# Substitutions in an antibody Fv designed against an ArsR family regulator

The target was an ArsR family transcriptional regulator from Anoxynatronum: MPHNSDNTTMIQLQQAADLLKAMGHPVRLCILKRLTDRGVTNVQQLQHCLSVPQSTVSQHLAVLRNAGIIQGQRQGLEIHYQIIHPQVPALIHQLQLSMNDDSSP

The starting binder was an antibody Fv: VH: EVQLVESGGGVVQPGRSLRLSCAASEFTDSFDEYHWVRQAPGKGLEWVALIRILSGYKYYADSVKGRFTISRDNSKNTLYLQMNSLRAEDTAVYYCARRGYDEDEKPYFKEVWGQGTTVTVSS VL: EIVMTQSPAFMSATPGDKVNISCKASQDVEDAVNWYQQKPGEAAIFIIQEATTLQPGISPRFSGSGYGTDFTLTINNIESEDAAYYFCLQGVNVVSTFGGGTKVEIK

Predicted complex (target, then binder):
Amino acid sequence: MPHNSDNTTMIQLQQAADLLKAMGHPVRLCILKRLTDRGVTNVQQLQHCLSVPQSTVSQHLAVLRNAGIIQGQRQGLEIHYQIIHPQVPALIHQLQLSMNDDSSP
Amino acid sequence: EVQLVESGGGVVQPGRSLRLSCAASEFTDSFDEYHWVRQAPGKGLEWVALIRILSGYKYYADSVKGRFTISRDNSKNTLYLQMNSLRAEDTAVYYCARRGYDEDEKPYFKEVWGQGTTVTVSS
Amino acid sequence: EIVMTQSPAFMSATPGDKVNISCKASQDVEDAVNWYQQKPGEAAIFIIQEATTLQPGISPRFSGSGYGTDFTLTINNIESEDAAYYFCLQGVNVVSTFGGGTKVEIK
Repeated sequence: MPHNSDNTTMIQLQQAADLLKAMGHPVRLCILKRLTDRGVTNVQQLQHCLSVPQSTVSQHLAVLRNAGIIQGQRQGLEIHYQIIHPQVPALIHQLQLSMNDDSSP
Repeated sequence: EVQLVESGGGVVQPGRSLRLSCAASEFTDSFDEYHWVRQAPGKGLEWVALIRILSGYKYYADSVKGRFTISRDNSKNTLYLQMNSLRAEDTAVYYCARRGYDEDEKPYFKEVWGQGTTVTVSS
Repeated sequence: EIVMTQSPAFMSATPGDKVNISCKASQDVEDAVNWYQQKPGEAAIFIIQEATTLQPGISPRFSGSGYGTDFTLTINNIESEDAAYYFCLQGVNVVSTFGGGTKVEIK
């Protein structure tokens, strides 16, 4: 903790911690990687990638939405998502995640 | 429906700079992506750069990374491509393309291209 | 760099033919392949999104297939207006690359 920090420094540290907590789950990192790579996507495309039930994907999307990381927009019976947080794509790139694991070490 | 008009092309010497503009008939906050694509004379298409409107995040082809910068001016419905340290191999017709999000239709993106502006880099 | 190899580079077809254009990726690109039509001196037209999805206003004679590394654009009942260059584009990790193109002529 900074000894001479004012409220601004602690607010910035708290906001960064909250962002990392919101990202800190394997399903949410997969969602964010997909959105970073492909741009707009929907729940069905995320289910294909993640092999999890739609309800599970929807729960994790709500966490990311409530954290201000993604935005949803309804299109008919679907909701489409995109990352709106300007720092999240850079963080995802730094993690060097791969969705293609068939060429394991 | 959305129309794109590129401008700012011309003849320049190697090592110089040039800024291309892409004027859009409308420019809304949405899931839109804007791309620059180029085509050298008698050659195929080469993707150059994109910007995602909501995040503002930008991506570049390796051939132009560090030399070209994509940007936008919301007040003027205009997208830019700043091209620095130009090389002979940058000679091409440069197209602006809008991958416009259509919330009411499938597929959700429609893409339109401008007619292009020509950049010639020669000594 | 992901290389997209198109074949054939050139083909000639007769009206009514079924034409297949192949695009092969140097690595797995999932379904992240778009197809474009370009007539000489013109901007390209977007025809297929994400390997299989036909764009609005594009003739249903066009279709796309593939996943992973092998992709095909199919033109059924080809017409004289379909004479053009065709390009595939991969964007699996955002940084995109076009195939070399296929010139289709109609006799």

All structures and binding effects described here were predicted, not measured. Binder residues carry H: (heavy chain) or L: (light chain), and unprefixed residues belong to the target. Numbering is sequential along each chain.

In the starting model, H:Phe31 and H:Tyr101 lay against target strands around Gln73 and His80, and H:Phe31 also met Val40. CDR-H2 reached the helical backbone at Leu35 and Thr36, the loop residue Ile84, and the helix bearing Pro89 and His93. Acidic light-chain residues paired with Arg34 and Arg38. Each variant was built on and compared with the baseline, the best design up to that point.

## H:arginine 52 to lysine, H:aspartate 104 to glutamate, L:aspartate 28 to phenylalanine

These substitutions were predicted to be a large regression from the baseline. H:Arg52 in CDR-H2 had hydrogen-bonded to the backbone of Leu35 and Thr36, while the other two positions lacked stable contacts. The variant could not be placed reliably. Lysine keeps the charge but lacks arginine's broad hydrogen-bonding group, a possible cause.

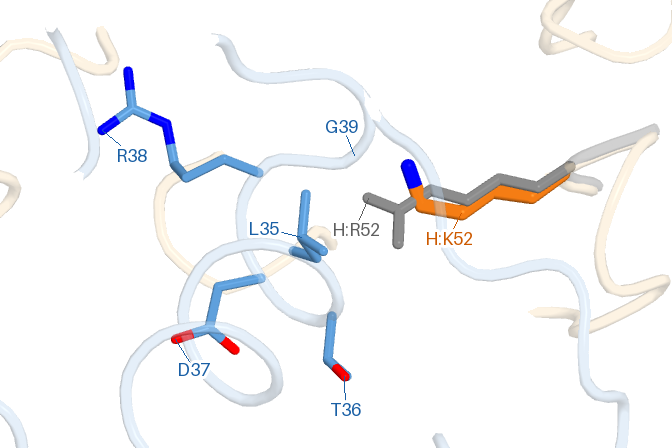
H:arginine 52 to lysine near Leu35 and Thr36, overlaid on the baseline pose, with the old side chain gray, the new one orange and target residues blue. In every panel, a dashed line is a polar contact in that particular model; only those that persist from model to model count as bonds in the text.

## H:lysine 106 to proline, L:valine 92 to aspartate

The resulting Fv was predicted to bind more tightly than the baseline. In CDR-L3, a valine that had only grazed Asp37 and Arg38 gave way to a salt bridge with Arg38, while L:Asp31 and L:Glu50 lost theirs. In CDR-H3, position 106 exchanged a salt bridge with Glu78 for packing against Gln75, which H:Pro107 joined. Either a better-placed charge or a stiffer loop could have helped. Both substitutions were carried forward.

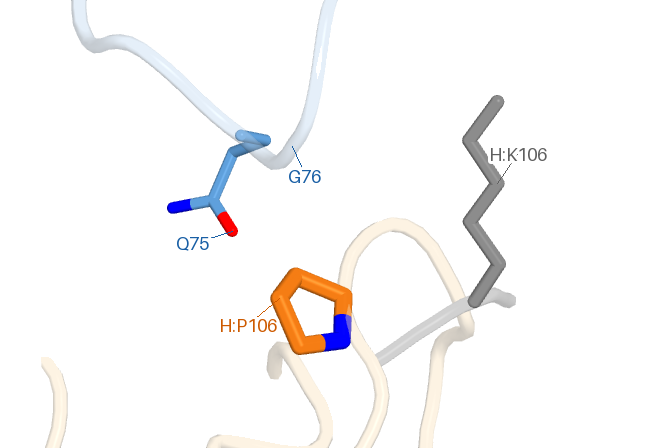
H:lysine 106 to proline beside Gln75 and Gly76, with the old binder overlaid on the new pose.

## H:tyrosine 101 to arginine, L:glutamine 27 to arginine, L:aspartate 92 to serine

This set amounted to a predicted setback. H:Arg101 still lay against Gln75 but lost the tyrosine's packing and hydrogen bond with His80. L:Ser92 gave up the Arg38 salt bridge, and its recovery by L:Asp31 and L:Glu50 apparently did not compensate. L:Arg27 made no lasting contact.

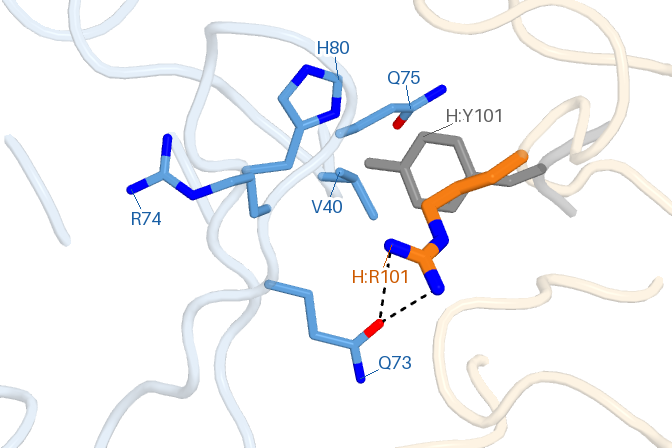
H:tyrosine 101 to arginine beside Gln75 and His80.

## H:glutamate 33 to arginine, H:tyrosine 59 to asparagine, H:tyrosine 101 to tryptophan

Predicted affinity fell sharply, and no dependable pose emerged. H:Glu33 in CDR-H1 had sat near Arg38, where another arginine might be repelled. The variant also removed the H:Tyr59 ring from His93 and enlarged the ring beside His80, so the cause remained open.

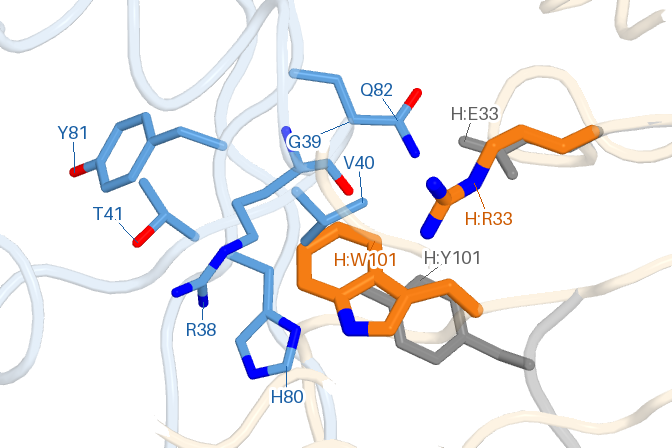
H:tyrosine 101 to tryptophan and H:glutamate 33 to arginine near Arg38, Val40 and His80, overlaid on the baseline pose.

## H:serine 30 to glycine, H:serine 55 to arginine

The pair was computed to be a severe regression, with no trustworthy binding geometry. H:Ser55 had rested against Ile84, a hydrophobic neighbor that may not accommodate a long, charged side chain. H:Ser30 had only brushed Gln73, although glycine could have loosened CDR-H1.

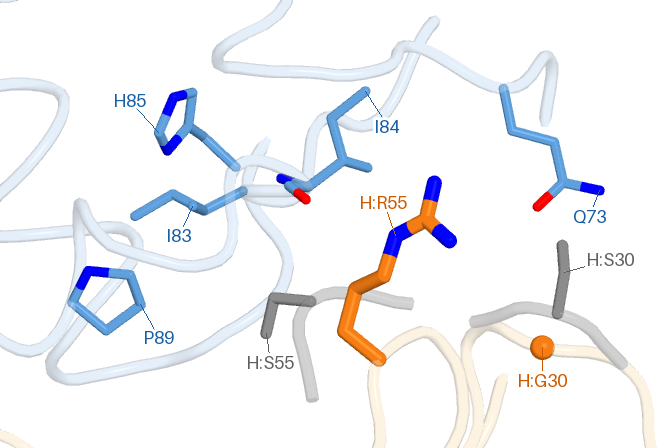
H:serine 55 to arginine and H:serine 30 to glycine with Gln73, Ile84 and Pro89.

## H:glutamate 33 to leucine, H:arginine 52 to phenylalanine, H:leucine 54 to threonine

This variant was modelled as a far looser binder, and its position was uncertain. A phenylalanine side chain cannot donate the hydrogen bond that H:Arg52 had made to the Thr36 backbone. Threonine also offered Ile84 less hydrophobic surface, and H:Leu33 removed a negative charge near Arg38. Any of these could have contributed.

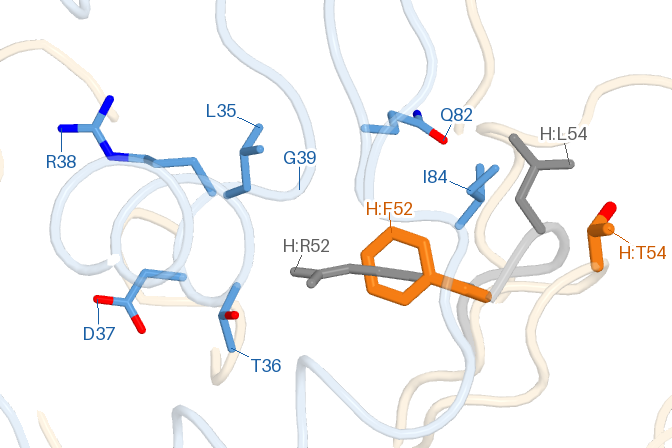
H:arginine 52 to phenylalanine and H:leucine 54 to threonine near Thr36 and Ile84, overlaid on the baseline pose.

## H:phenylalanine 31 to asparagine, H:tyrosine 59 to aspartate

Together these were a major predicted setback. H:Phe31 had covered Gln71, Gln73 and Gln82 on the strands, and H:Tyr59 had leaned on His93. Short polar side chains probably could not replace those aromatic surfaces, though no reliable complex was available to show it.

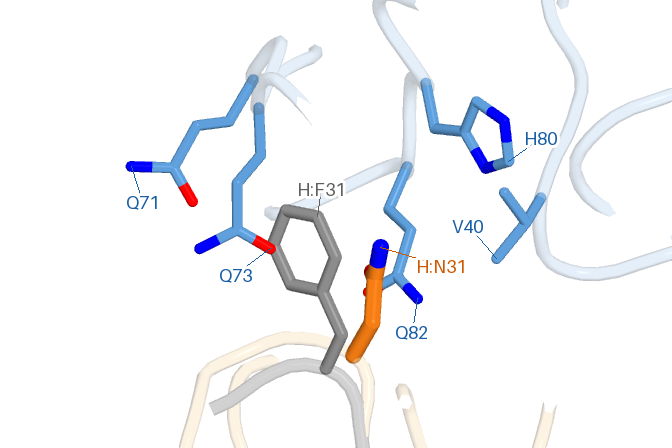
H:phenylalanine 31 to asparagine near Gln71, Gln73 and Gln82, overlaid on the baseline pose.

## H:arginine 52 to tyrosine, H:tyrosine 57 to isoleucine, L:glycine 91 to arginine

Computed affinity dropped steeply, and the pose shifted. H:Tyr52 met Gly39 and Gln82 instead of bonding to Thr36. H:Ile57 kept Pro89 but traded Thr36 for Ile83 and Pro86, while H:Tyr59 left His93 and H:Pro107 left Gln75. L:Arg91 brought a like charge close to Arg38. The new packing seemed a poor exchange for the old contacts.

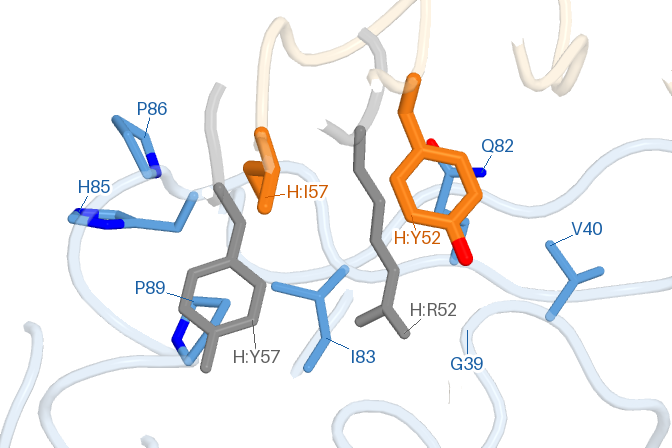
H:tyrosine 57 to isoleucine and H:arginine 52 to tyrosine with Gly39, Gln82, Ile83 and Pro89.

## H:tyrosine 57 to leucine, L:valine 29 to tyrosine

The prediction for this pair was a large regression, without a credible pose. Leucine may have fitted Thr36 and Pro89 less well than the flat ring of H:Tyr57. L:Val29 had made only glancing contact with Arg38, but a bulky replacement could have distorted CDR-L1.

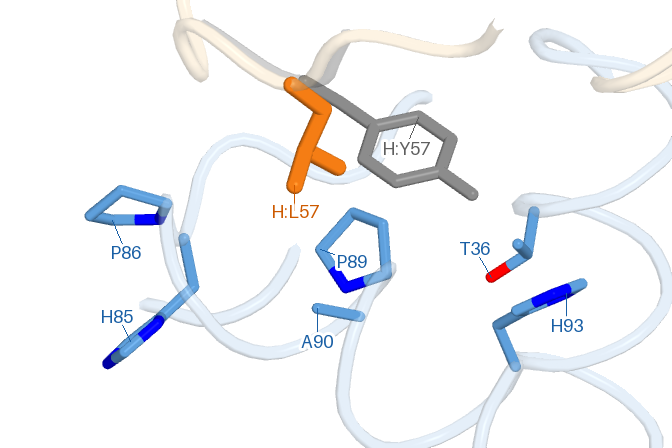
H:tyrosine 57 to leucine near Thr36 and Pro89, overlaid on the baseline pose.

## H:tyrosine 59 to arginine, H:phenylalanine 109 to tyrosine, L:aspartate 92 to asparagine

This Fv was expected to bind about as tightly as the baseline and was not adopted. L:Asn92 held Arg38 by a hydrogen bond in place of the salt bridge. H:Arg59 scarcely reached His93, and H:Tyr109 lost Val40. Meanwhile, H:Tyr101 left His80, packed against Val40 and formed backbone hydrogen bonds with Gln73 and Gln75, perhaps offsetting the losses.

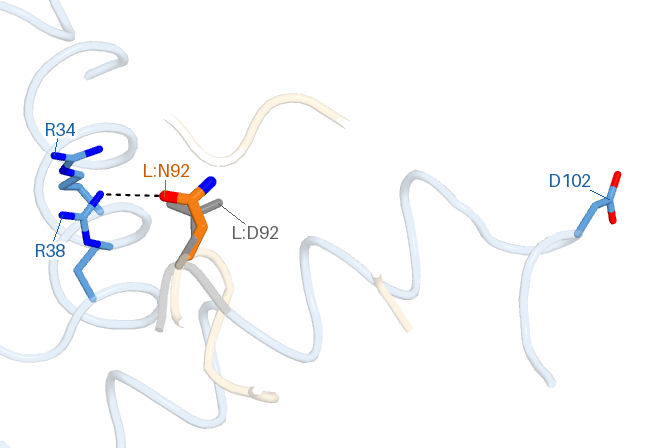
L:aspartate 92 to asparagine beside Arg34 and Arg38.

## H:phenylalanine 31 to methionine, H:tyrosine 101 to valine, L:aspartate 28 to threonine

Modelled affinity was far lower, and the complex was poorly defined. The strands lost the H:Phe31 ring over Gln71, Gln73 and Gln82 and the H:Tyr101 ring over Gln75 and His80. Methionine may have been too flexible, or valine too short. L:Asp28 had only skimmed the target's C-terminal tail.

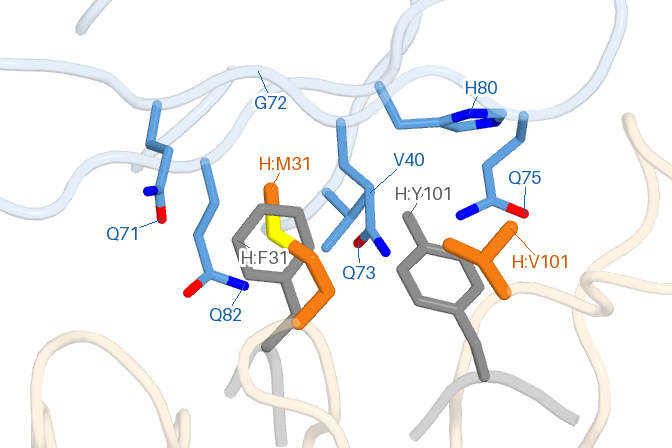
H:phenylalanine 31 to methionine and H:tyrosine 101 to valine with Gln71, Gln73, Gln75 and His80.

## H:tyrosine 57 to phenylalanine, L:asparagine 93 to leucine

These substitutions gave a steep predicted regression and no convincing pose. Phenylalanine preserved the ring that had lain against Thr36 and Pro89, and L:Asn93 had hardly engaged Asp37. Both changes removed polar groups, but the earlier contacts did not explain so large a loss.

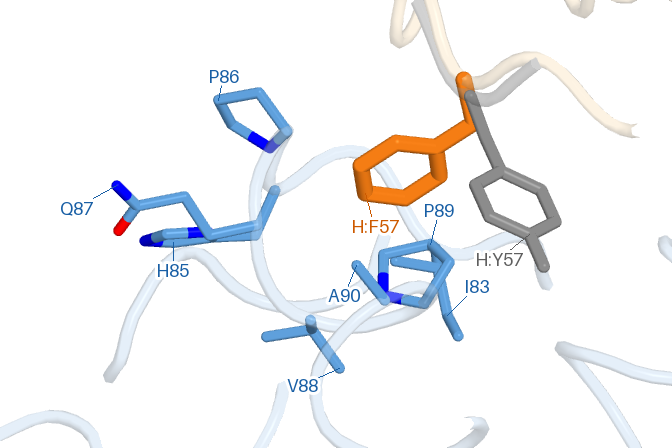
H:tyrosine 57 to phenylalanine near Pro86, Pro89 and Ala90, overlaid on the baseline pose.

## L:glutamine 27 to histidine, L:valine 29 to aspartate, L:valine 94 to lysine

The variant was predicted to be a looser binder, and it adopted a different pose. L:Val94 had bordered Thr36 and Asp37, whereas L:Lys94 grazed Asp101 in the target's tail. Neither L:His27 nor L:Asp29 held a contact, so the added charges appeared to find no firm partner.

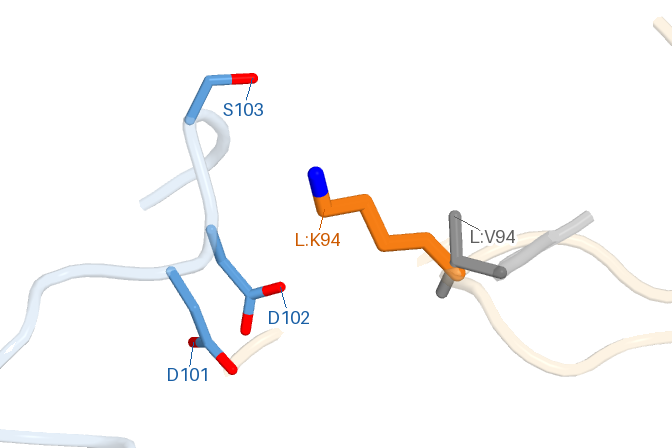
L:valine 94 to lysine near Asp101 and Asp102, with the old binder overlaid on the new pose.

## H:leucine 54 to glycine, H:tyrosine 101 to leucine, H:glutamate 105 to valine

Overall, this set was a predicted improvement. H:Leu101 kept the packing against Gln75 and His80 without the hydrogen bond, suggesting that shape mattered more than the hydroxyl. H:Gly54 largely released Ile84, and H:Pro107 left Gln75. However, H:Ser30 gained a backbone hydrogen bond with Gln82, H:Phe31 reached Gly72, and H:Ser55 reached Ile83, possibly because glycine let the loops settle closer. Position 105 stayed off the target. All three substitutions entered the baseline.

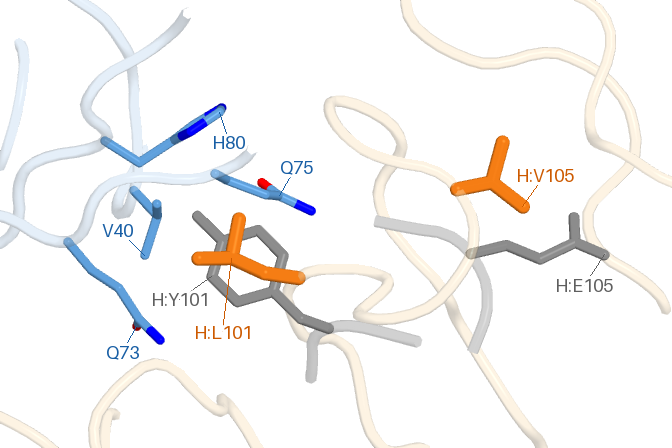
H:tyrosine 101 to leucine and H:glutamate 105 to valine with Val40, Gln75 and His80.

## H:glycine 54 to glutamate, H:tyrosine 57 to asparagine, H:tyrosine 108 to valine

Expected affinity went down greatly. H:Glu54 packed against Gln82 and Ile84, and H:Asn57 bonded to the Pro86 backbone, keeping Pro89 but losing Ala90. Against those additions, H:Val108 lost the backbone hydrogen bond with Gln75, H:Arg52 released Leu35, H:Ser55 left Ile83, and H:Phe109 left His80. Disruption across both loops probably outweighed the local gains.

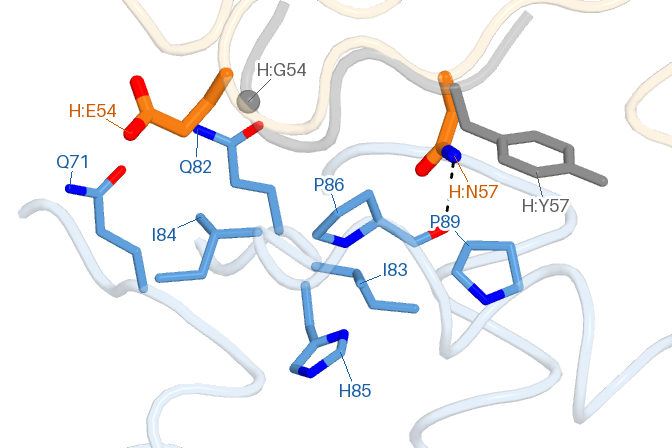
H:tyrosine 57 to asparagine and H:glycine 54 to glutamate with Gln82, Ile84, Pro86 and Pro89.

## H:serine 30 to asparagine, H:proline 107 to glycine, L:asparagine 93 to lysine

This combination was computed to improve on the baseline. H:Asn30 kept the backbone bond with Gln82 and added a hydrogen bond to Gln71, a natural partner for an amide. H:Gly107, which has the backbone NH that proline lacks, replaced packing against Glu78 with a backbone hydrogen bond to Gln75. L:Lys93 turned marginal contact with Asp37 into packing and a salt bridge. Contacts with Leu35, Ile83 and Gln45 were lost elsewhere. All three substitutions were retained, their individual contributions unresolved.

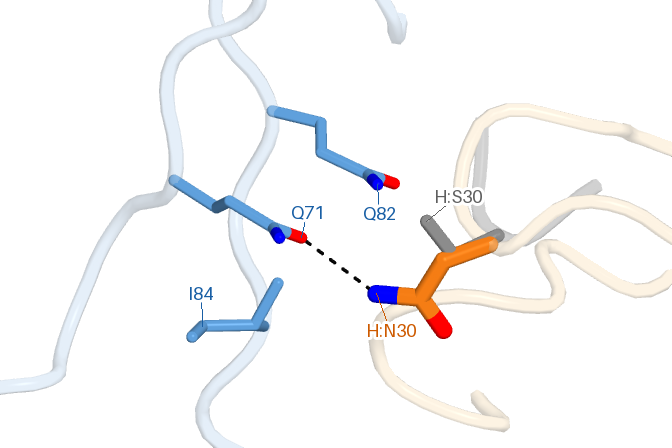
H:serine 30 to asparagine beside Gln71 and Gln82.

## H:serine 55 to aspartate, H:glycine 107 to serine, L:alanine 32 to glycine

The resulting Fv was predicted to bind far more loosely. H:Asp55 met Ile83 and Pro89 instead of Ile84, placing a charge against nonpolar groups at a likely desolvation cost. H:Ser107 bonded to Glu78, but both it and H:Tyr108 lost their backbone bonds with Gln75. L:Gly32, like the alanine, remained at the edge of Arg38.

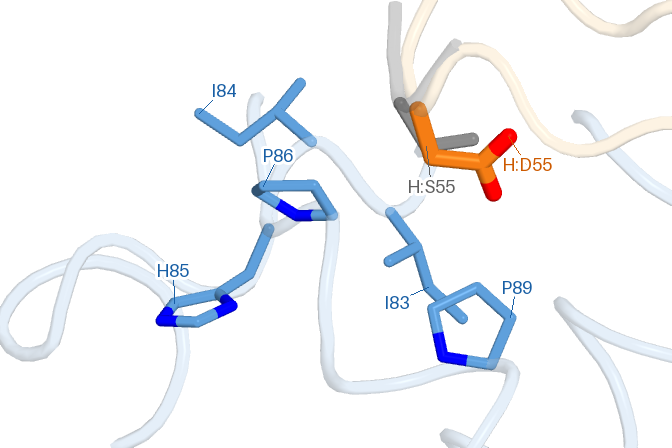
H:serine 55 to aspartate beside Ile83, Ile84 and Pro89.

## Final design

The best design combined H:Asn30, H:Gly54, H:Leu101, H:Val105, H:Pro106, H:Gly107, L:Asp92 and L:Lys93. It was predicted to bind far better than the starting Fv, with a confidently modelled interface.

Its sequence was: VH: EVQLVESGGGVVQPGRSLRLSCAASEFTDNFDEYHWVRQAPGKGLEWVALIRIGSGYKYYADSVKGRFTISRDNSKNTLYLQMNSLRAEDTAVYYCARRGLDEDVPGYFKEVWGQGTTVTVSS VL: EIVMTQSPAFMSATPGDKVNISCKASQDVEDAVNWYQQKPGEAAIFIIQEATTLQPGISPRFSGSGYGTDFTLTINNIESEDAAYYFCLQGDKVVSTFGGGTKVEIK

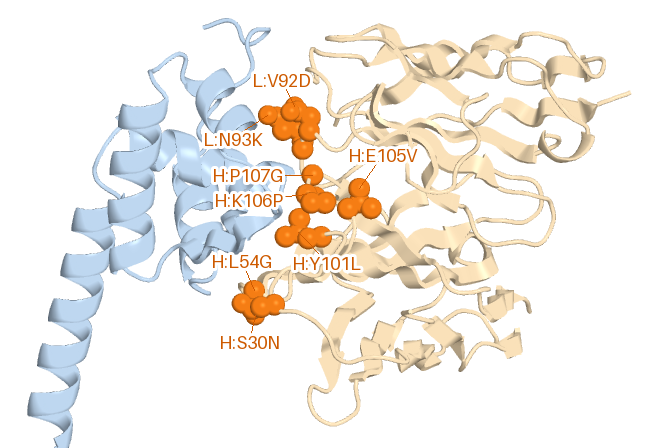
The final complex, with the target pale blue, the binder pale orange and side chains that differ from the start as orange spheres.

## What the target wants from a binder

Because substitutions were always combined, preferences at single positions remained inferences. Over Val40 and the glutamine-rich strands, the predictions favored an aromatic ring at H:31, leucine or tyrosine at H:101, and an amide at H:30. They also favored a CDR-H3 that packed against Gln75 and bonded to it through the backbone, as seen with H:Pro106, H:Gly107 and H:Tyr108.

In CDR-H2, they favored arginine at H:52 for the Thr36 backbone, small neutral residues at H:54 and H:55 beside Ile84, and tyrosine at H:57 against the Pro89 helix. In the light chain, they favored complementary charges: acids at L:30 and L:92 for the Arg34 and Arg38 patch, and lysine at L:93 for Asp37.

The predictions argued against charge at H:55 and against replacing H:Phe31, H:Arg52 or H:Tyr57, since every variant that did so fared far worse. Arginine, tryptophan and valine at H:101 also appeared only in poorer variants.